The target was the Rut operon repressor: MADDRRPRSNSRNRILDAAAEIVAEIGAGKMTLEAVAERAGLSKGGLLYNFPSKDALLQAMVERMVEDGVAQRNALRPTLTDRPNLEARCIIASDLASCGSHSKDVASGLLAAMSENPRLLDPVREVVAEEWAMLQASDCPDVSNIAWLAVQGLLTLDMFAISPLETEDRNRVIAALHTLLDHRTLPLAPGR

The starting binder was a nanobody, numbered sequentially along its chain: QVQLQESGGGLVEAGGSLRLSCLGSGLVSRILAYGWFRQAPGKEREFVASITRSSGITNYADSVKGRFTISRDNAKNTVYLQMSSLKPEDTAVYYCAGATRRPIDVWGQGTQVTVSS

Predicted starting complex, target first:
């Protein structure tokens, strides 16, 4: 009962969808509340009822992006049970699934806004800290940390469109990370 | 407390289509993502598709990509799985599941899908 806001949730998500489209197209810097209201099929007053400022709208966009990432991570967990370093596998699977072009375009469109208003990153900092804690509780934090950082590297190169990797190279790296995650101790070079 | 109820299963010929529905009731606002899973006799339960409640971001198993479509109608608390180009290997009990902030812990009872050649 307390969280059942169907009519208002519908309007809020429609506004957030419209804002995400605009941000992906032209970036957060050029987004206006008027353009978002028009795209969402709402009056400006209807939009302001849900989001009283551009900063409030940008904050809600980042919060929803983070929530979606957590939801995807948790929805994938049943397919990954009984594997070593399950926590890292869930996080990595979710991160790699988010490489869809629309999600990347929205994230890229928010970068300048996040640089200008670092408080927009607070929800991201919170989820990254939570994921870091999950990695430390894994079967082998060392391999989990390495695999996770490598995936962050892959995502960052893709986000800035500077990756030199062909599809085959990328797939080979991901396969190697899964092999690494099979280890319950950090594999060391034989004898020295 | 959240409950999920699947419907729409049945017998269908290979190459045919079927639409599964999953109705949520109770504290549905706690669900952040829905998933469809399936289990064939003698096999482990496998992931089929997922969709986030807020943004509608989808994920598909490779074996169904291009043939199955997950969607949701948040106003009706309902998630759909549109299955097309069905194959005999798609025969299974299909389960709807809900992920909250914690890992998936809400499951439906399942609906049988049988694909005949």
């Amino acid at each position: 009962m307390a969280d059942d806001r169907r009519p208002r949730s519908n309007s809020r998500n429609r506004i957030l969808d419209a804002a995400a489209e605009i941000v992906a197209e032209i970036g957060a810097g050029k987004m206006t509340l008027e353009a978002v209201a028009e795209r969402a099929g709402l009056s400006k007053g209807g939009l302001l009822y849900n989001f009283p400022s551009k900063d409030a709208l940008l904050q809600a966009m980042v919060e929803r992006m983070v929530e979606d990432g957590v939801a995807q991570r948790n929805a994938l967990r049943p397919t990954l049970t009984d594997r070593p370093n399950l926590e890292a596998r869930c996080i990595i699977a979710s991160d790699l699934a988010s490489c869809g072009s629309h999600s990347k375009d929205v994230a890229s469109g928010l970068l300048a806004a996040m640089s200008e208003n670092p408080r927009l990153l607070d929800p991201v900092r919170e989820v990254v800290a939570e994921e870091w804690a999950m990695l430390q509780a894994s079967d082998c934090p060392d391999v989990s940390n390495i695999a996770w950082l490598a995936v962050q590297g892959l995502l960052t190169l893709d986000m800035f469109a500077i990756s030199p990797l062909e599809t085959e190279d990328r797939n080979r790296v991901i396969a190697a990370l899964h092999t690494l995650l099979d280890h319950r101790t950090l594999p060391l070079a034989p004898g020295r | 407390q959240v409950q999920l109820q699947e419907s729409g299963g049945g017998l269908v010929e290979a190459g045919g289509s079927l639409r599964l529905s999953c109705l949520g009731s109770g504290l549905v606002s706690r669900i952040l993502a829905y998933g469809w899973f399936r289990q064939a006799p003698g096999k482990e339960r496998e992931f089929v598709a997922s969709i986030t409640r807020s943004s509608g971001i989808t994920n598909y198993a490779d074996s169904v990509k291009g043939r199955f479509t997950i969607s949701r109608d948040n106003a009706k608390n309902t998630v759909y799985l549109q299955m097309s180009s069905l194959k005999p290997e798609d025969t299974a009990v299909y389960y709807c599941a809900g992920a909250t902030r914690r890992p998936i812990d809400v499951w439906g009872q399942g609906t049988q899908v049988t694909v005949s050649s």

All structures and binding outcomes described here were computed, not measured.

## Mutant 1

The starting binder received S29E+R102G+I104V. In CDR3, R102 had formed a backbone hydrogen bond to target N74, and I104 had rested against target A75 and P78. S29 in CDR1 had no stable contact.

The mutant outperformed the start in silico and became the incumbent. G102 only grazed target N74, E29 and V104 made no lasting contact, and binder R101 and P103 lost interactions with target N74 and R77, respectively. These contacts did not explain the gain.

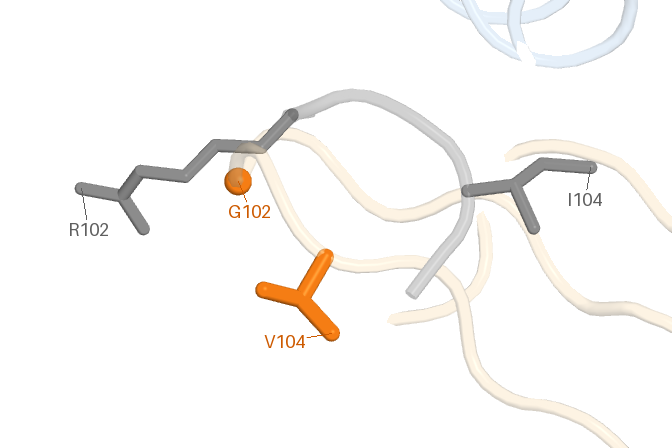
I104V and R102G, with the old binder overlaid on the new pose (old side chains gray, new orange; target residues, blue in other close-ups, are too distant to appear). The close-ups each come from a single predicted structure, whose polar contacts are dashed; the text follows the consensus of the predictions, so the two can differ.

## Mutant 2

I57V shortened a CDR2 side chain that had lain against target D68. This mutant underperformed the incumbent by a wide margin in silico and could not be placed reliably on the target. In this background, the lost methyl group may have helped to seat CDR2.

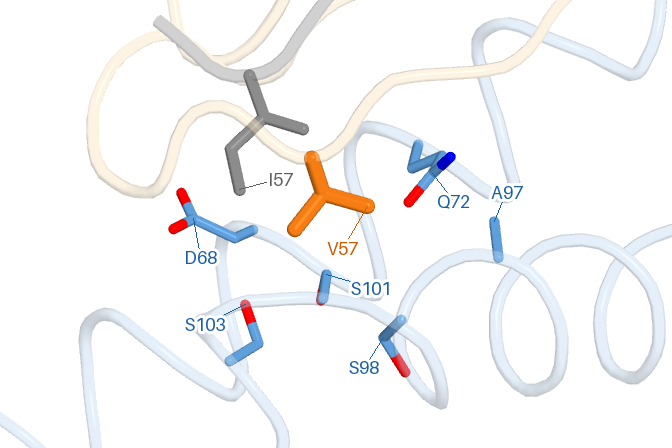
I57V with target D68, Q72, A97 and S98.

## Mutant 3

I57W+T100N+G102H altered CDR2 and CDR3. I57 had contacted target D68, while T100 had made a backbone hydrogen bond to target N74, which G102 grazed.

In silico, the mutant far outperformed the incumbent and replaced it. W57 spread across target D68, G69, Q72 and S98, with a backbone hydrogen bond to Q72. Binder S50 and T52 gained contacts, although S55 lost its bond to target R64. N100 and H102 behaved like their predecessors, so the broad indole ring was a plausible contributor, though it was not tested alone.

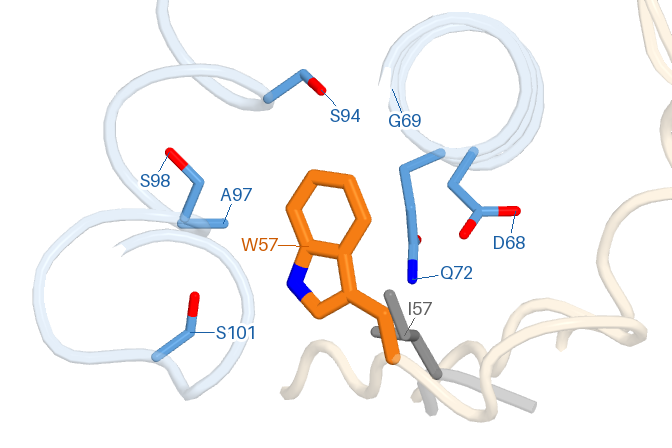
I57W with target D68, G69, Q72 and S98.

## Mutant 4

In T52S+N59D+P103L, the original T52 had contacted target D68 and Q72, N59 had brushed target Q72, L76 and A97, and P103 had leaned on target R77. The combination strongly underperformed in silico, yielding no dependable binding mode. Losing the threonine methyl or the rigid proline might have loosened the loops.

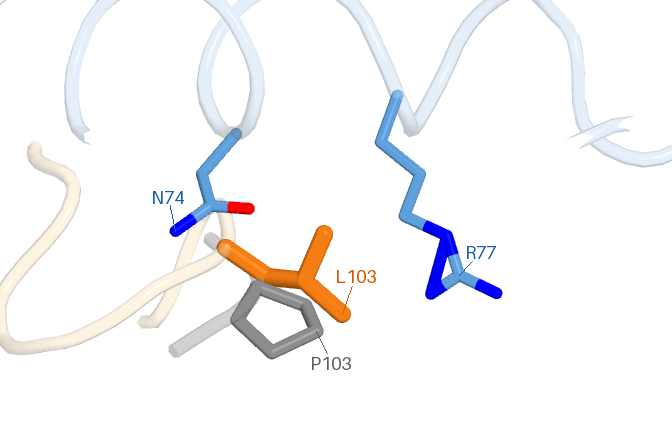
P103L overlaid on the incumbent's pose, with target N74 and R77.

## Mutant 5

S55L replaced a CDR2 serine that had touched target R64 and hydrogen-bonded to target D68. This change alone made the binder underperform severely in silico, and its placement became uncertain. Leucine is bulkier and lacks a hydroxyl, which probably suited this charged patch poorly.

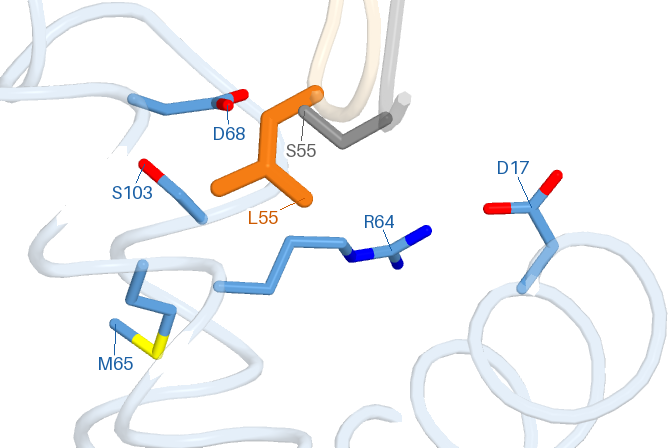
S55L with target D17, R64, M65 and D68.

## Mutant 6

T52S+S54R+S55T+N100A changed mostly CDR2. T52 had contacted target D68 and Q72, and both serines had touched target R64 and hydrogen-bonded to D68. Backbone hydrogen bonds had linked S54 to target R64 and N100 to target N74.

The mutant greatly underperformed in silico, with no credible complex. Arginine at binder position 54 may have crowded or repelled target R64, although the changes could not be separated.

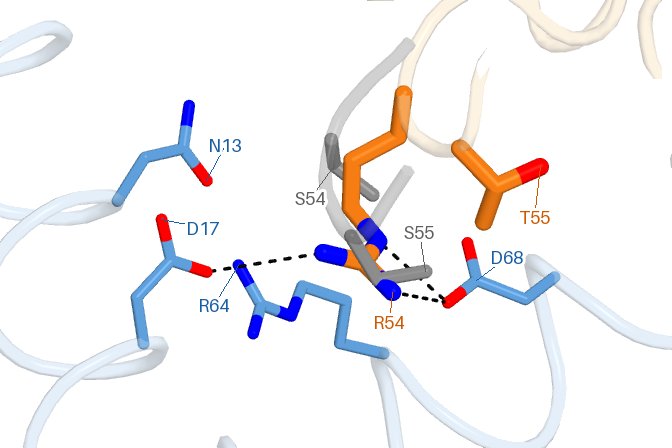
S54R and S55T with target N13, D17, R64 and D68.

## Mutant 7

T52S+S55D+H102R replaced T52, which had contacted target D68 and Q72; S55, which had engaged target R64 and D68; and H102, which had skimmed target N74. It underperformed heavily in silico, and its orientation was unresolved. Repulsion between the new aspartate and target D68 was one possible cause.

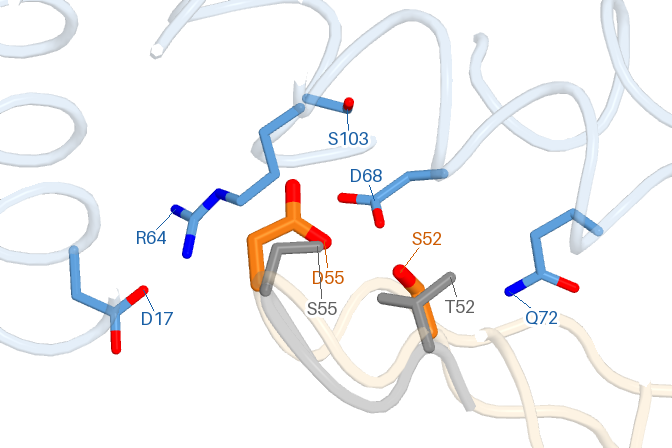
S55D and T52S overlaid on the incumbent's pose, with target R64, D68 and Q72.

## Mutant 8

L32V+S50T+S54N spanned CDR1 and CDR2. L32 had rested on target E67, S50 had hydrogen-bonded to target Q72, and S54 had bonded to target R64 and D68.

The incumbent far outperformed this mutant in silico. The binder shifted: V32 met target A71, T50 met target A75, and N54 bonded to target R64 but only touched D68. Binder A33 and F37 lost contacts, while F47, W57 and N59 gained others. The new arrangement apparently did not compensate for the lost interactions.

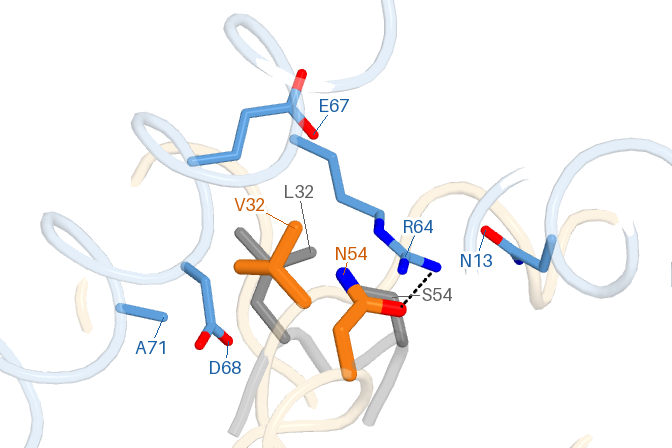
S54N and L32V with target R64, E67, D68 and A71.

## Mutant 9

The changes were I51Y+S54R+S55T+N100G. I51 had lightly touched target Q72, the serines had engaged target R64 and D68, and N100 had made a backbone bond to target N74. The mutant underperformed substantially in silico and lacked a reliable placement. It shared S54R+S55T with mutant 6, again suggesting limited room at the CDR2 tip.

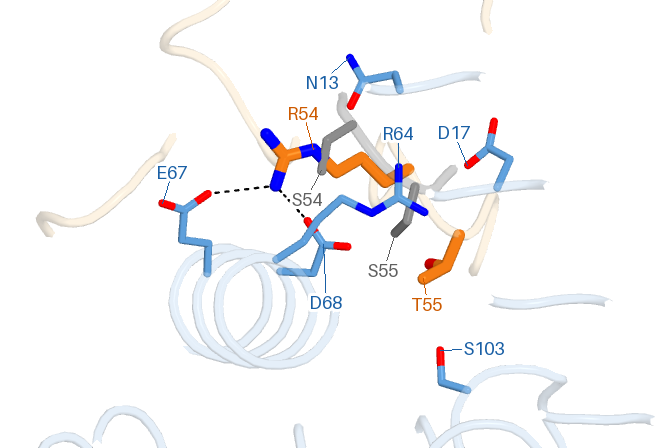
S54R and S55T with target R64, E67 and D68.

## Mutant 10

W57I+N100T+H102D restored two starting residues and added a negative charge. W57 had covered target D68, G69, Q72 and S98, while N100 had bonded to target N74 and H102 had brushed it.

In silico, the mutant underperformed by a large margin. The binder moved, I57 reached only target D68, and D102 had no stable partner. T100 kept its backbone bond to target N74, but R101 lost its own. The smaller surface at position 57, the new charge or both could have been responsible.

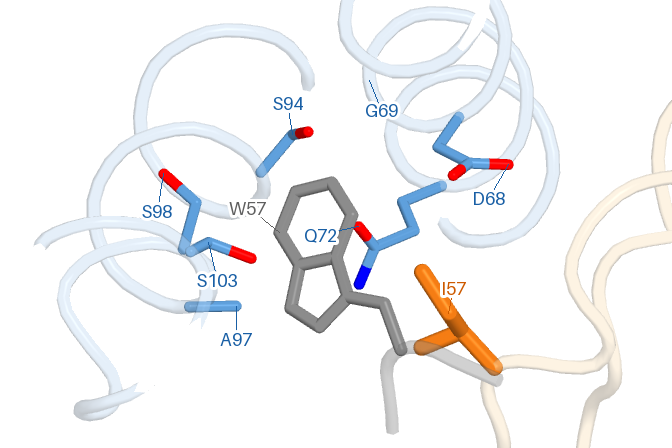
W57I with target D68, G69, Q72 and S98.

## Mutant 11

S50Y+R53H+W57A+V104F replaced S50, which had hydrogen-bonded to target Q72; W57, which had covered the surrounding patch; and V104, which had met target P78. R53 had no persistent contact. The mutant sharply underperformed in silico, with no well-defined complex. Removing the indole while adding aromatic bulk elsewhere probably spoiled the fit.

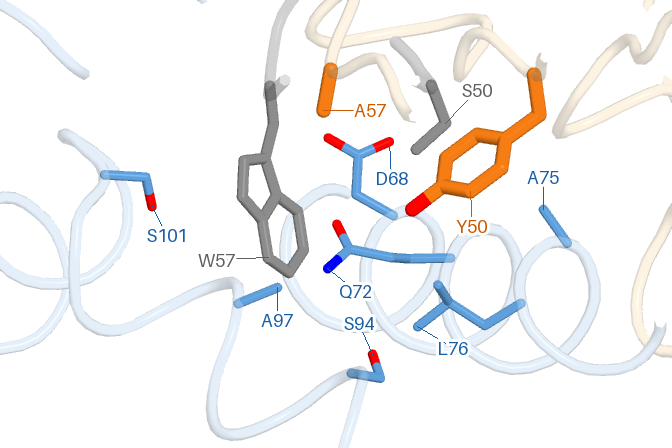
W57A and S50Y with target D68, Q72, A75 and L76.

## Mutant 12

W57V+N100T+H102G+D105T changed CDR2 and CDR3. W57 had covered target D68, G69, Q72 and S98, N100 had bonded to target N74, and H102 had grazed it. D105 had made no lasting contact.

This mutant outperformed the incumbent in silico and was carried forward. In a shifted pose, T105 lay against target P78, both T100 and G102 made backbone bonds to target N74, and S55 regained its bond to target R64. V57 only skimmed target D68 and Q72.

The sequence differed from mutant 2 only by D105T, which therefore accounted for the gap between them. A neutral, methyl-bearing threonine presumably suited the target's proline ring better than a carboxylate did.

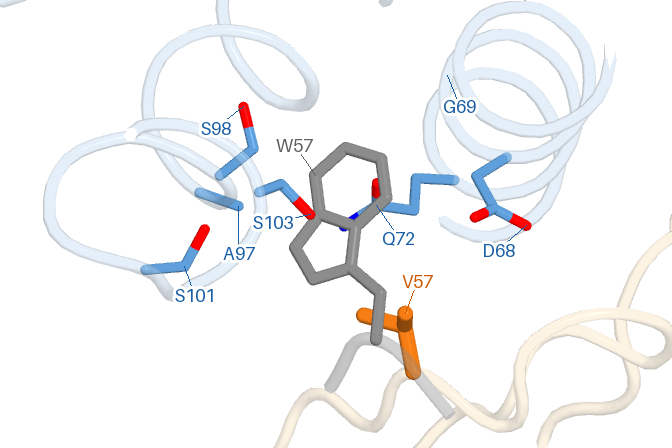
W57V with target D68, G69, Q72 and S98.

## Mutant 13

Before S55T+V57Y+G102R, S55 had hydrogen-bonded to target R64 and D68, V57 had skimmed target D68 and Q72, and G102 had bonded to target N74.

The mutant greatly underperformed in silico. Y57 reached target Q72, S101 and the backbone of A97, and R102 preserved the backbone bond. However, T55 no longer bonded to target R64, and T52 left target A71. These losses may have outweighed the added contacts.

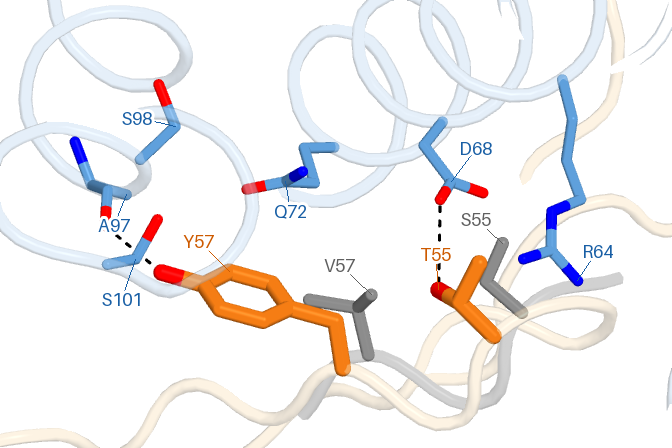
S55T and V57Y with target R64, D68, Q72, A97 and S101.

## Mutant 14

R53S+S55W+P103Y replaced the unengaged R53, along with S55, bonded to target R64 and D68, and P103, which had contacted target R77 and made a backbone bond to it. In silico, the mutant underperformed severely and could not be positioned with confidence. Tryptophan was probably too large for the serine's polar site, though losing the proline may also have mattered.

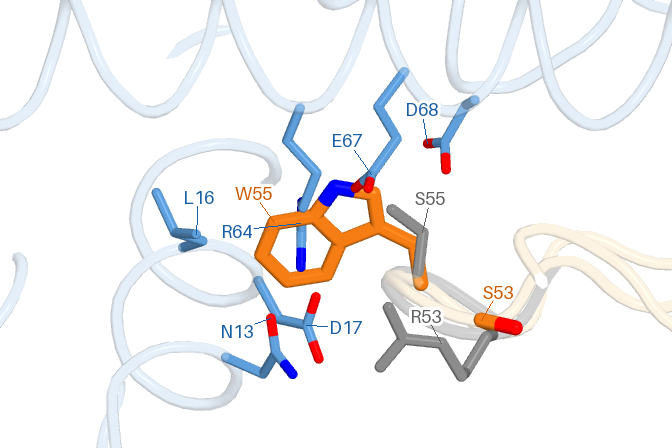
S55W and R53S overlaid on the incumbent's pose, with target R64, E67 and D68.

## Mutant 15

L32D put a charge on a CDR1 position that had rested against target E67 and A71. The mutant underperformed in silico. D32 scarcely reached target A71, and the losses elsewhere included the salt bridge from binder R101 to target E130. Aspartate offered less nonpolar surface and was probably repelled by target E67.

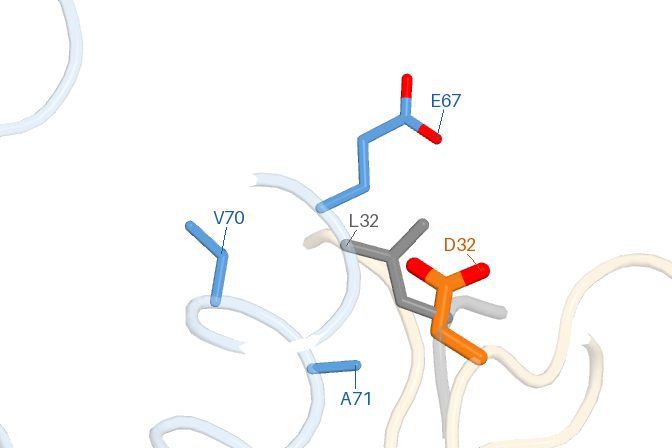
L32D with target E67, V70 and A71.

## Mutant 16

R101N replaced a CDR3 arginine that had contacted target V70, made a backbone bond to target N74 and formed a salt bridge with target E130. The incumbent outperformed it in silico. N101 merely brushed target N74, and binder L32 and T52 also lost contacts. Asparagine likely lacked the reach and charge to substitute.

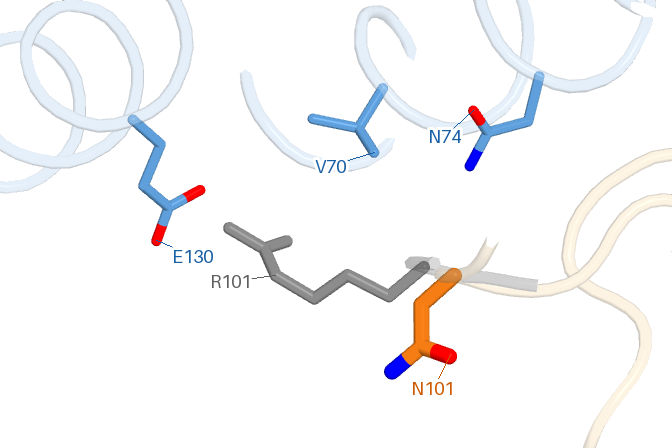
R101N with target V70, N74 and E130.

## Mutant 17

S50K+V57G+N59R altered lightly engaged CDR2 residues: S50 near target A75, V57 near target D68 and Q72, and N59 near target L76 and A97. The mutant underperformed by a wide margin in silico, leaving its binding mode undetermined. Long cationic side chains may have fitted poorly against this largely nonpolar surface.

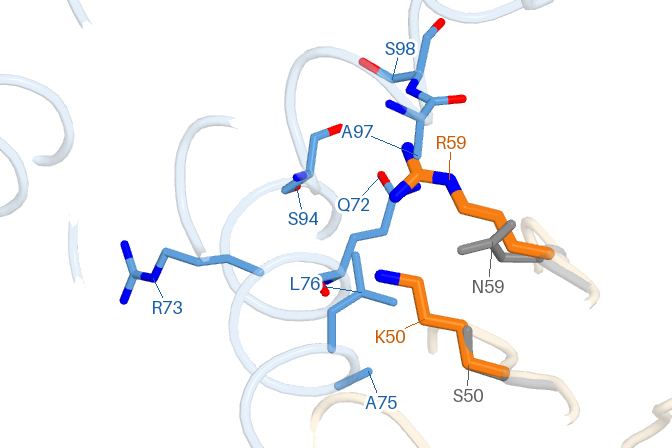
S50K and N59R overlaid on the incumbent's pose, with target Q72, A75, L76 and A97.

## Mutant 18

S54G removed a CDR2 side chain at a position that had leaned on target R64. The mutant outperformed the incumbent in silico and succeeded it. G54 only grazed target N13, R64 and D68, but binder R53 gained a salt bridge with target E67, and S55 added a backbone bond to target D68. Glycine's flexibility probably let its neighbors settle more favorably.

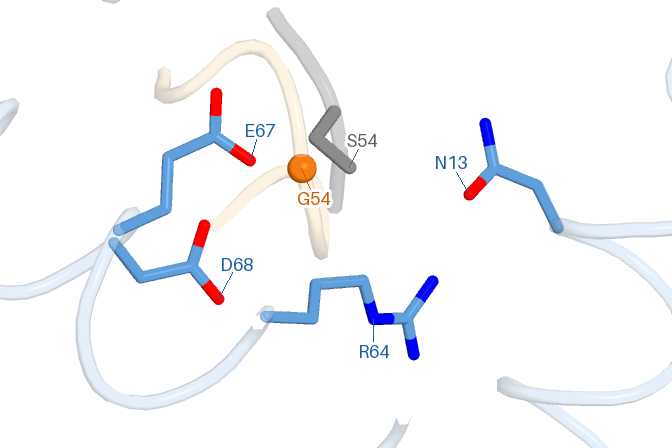
S54G with target N13, R64, E67 and D68.

## Final design

Mutant 18 was the best design overall and far outperformed the start in silico, with a confidently predicted interface. It carried S29E+S54G+I57V+R102G+I104V+D105T.

Final sequence: QVQLQESGGGLVEAGGSLRLSCLGSGLVERILAYGWFRQAPGKEREFVASITRGSGVTNYADSVKGRFTISRDNAKNTVYLQMSSLKPEDTAVYYCAGATRGPVTVWGQGTQVTVSS

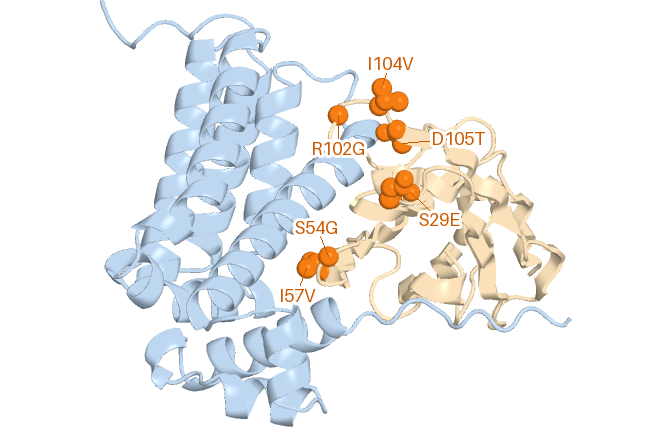
The final complex, with the target pale blue, the binder pale orange and side chains that differ from the start as orange spheres.

The predictions favored a compact CDR2 tip against target R64, E67 and D68, with glycine at binder position 54, a hydrogen-bonding serine at 55, and T52 and R53 retained. Position 57 depended on context, as both tryptophan and valine appeared in incumbents. In CDR1, nonpolar L32 was preferred to aspartate beside target A71.

In CDR3, the favored arrangement combined backbone bonds from positions 100–102 to target N74, a long cationic side chain at 101 for target E130, proline at 103 against target R77, and neutral threonine at 105 against target P78. Framework aromatics F37, F47 and W107 covered target L76, P78 and T79.

The predictions disfavored aspartate at binder positions 32 and 105, loss of the arginine at 101, and larger residues at 55. Mutants carrying T52S, larger residues at 50 or 54, charges at 59 or replacements for P103 also underperformed in silico, although those changes were tested only in combination.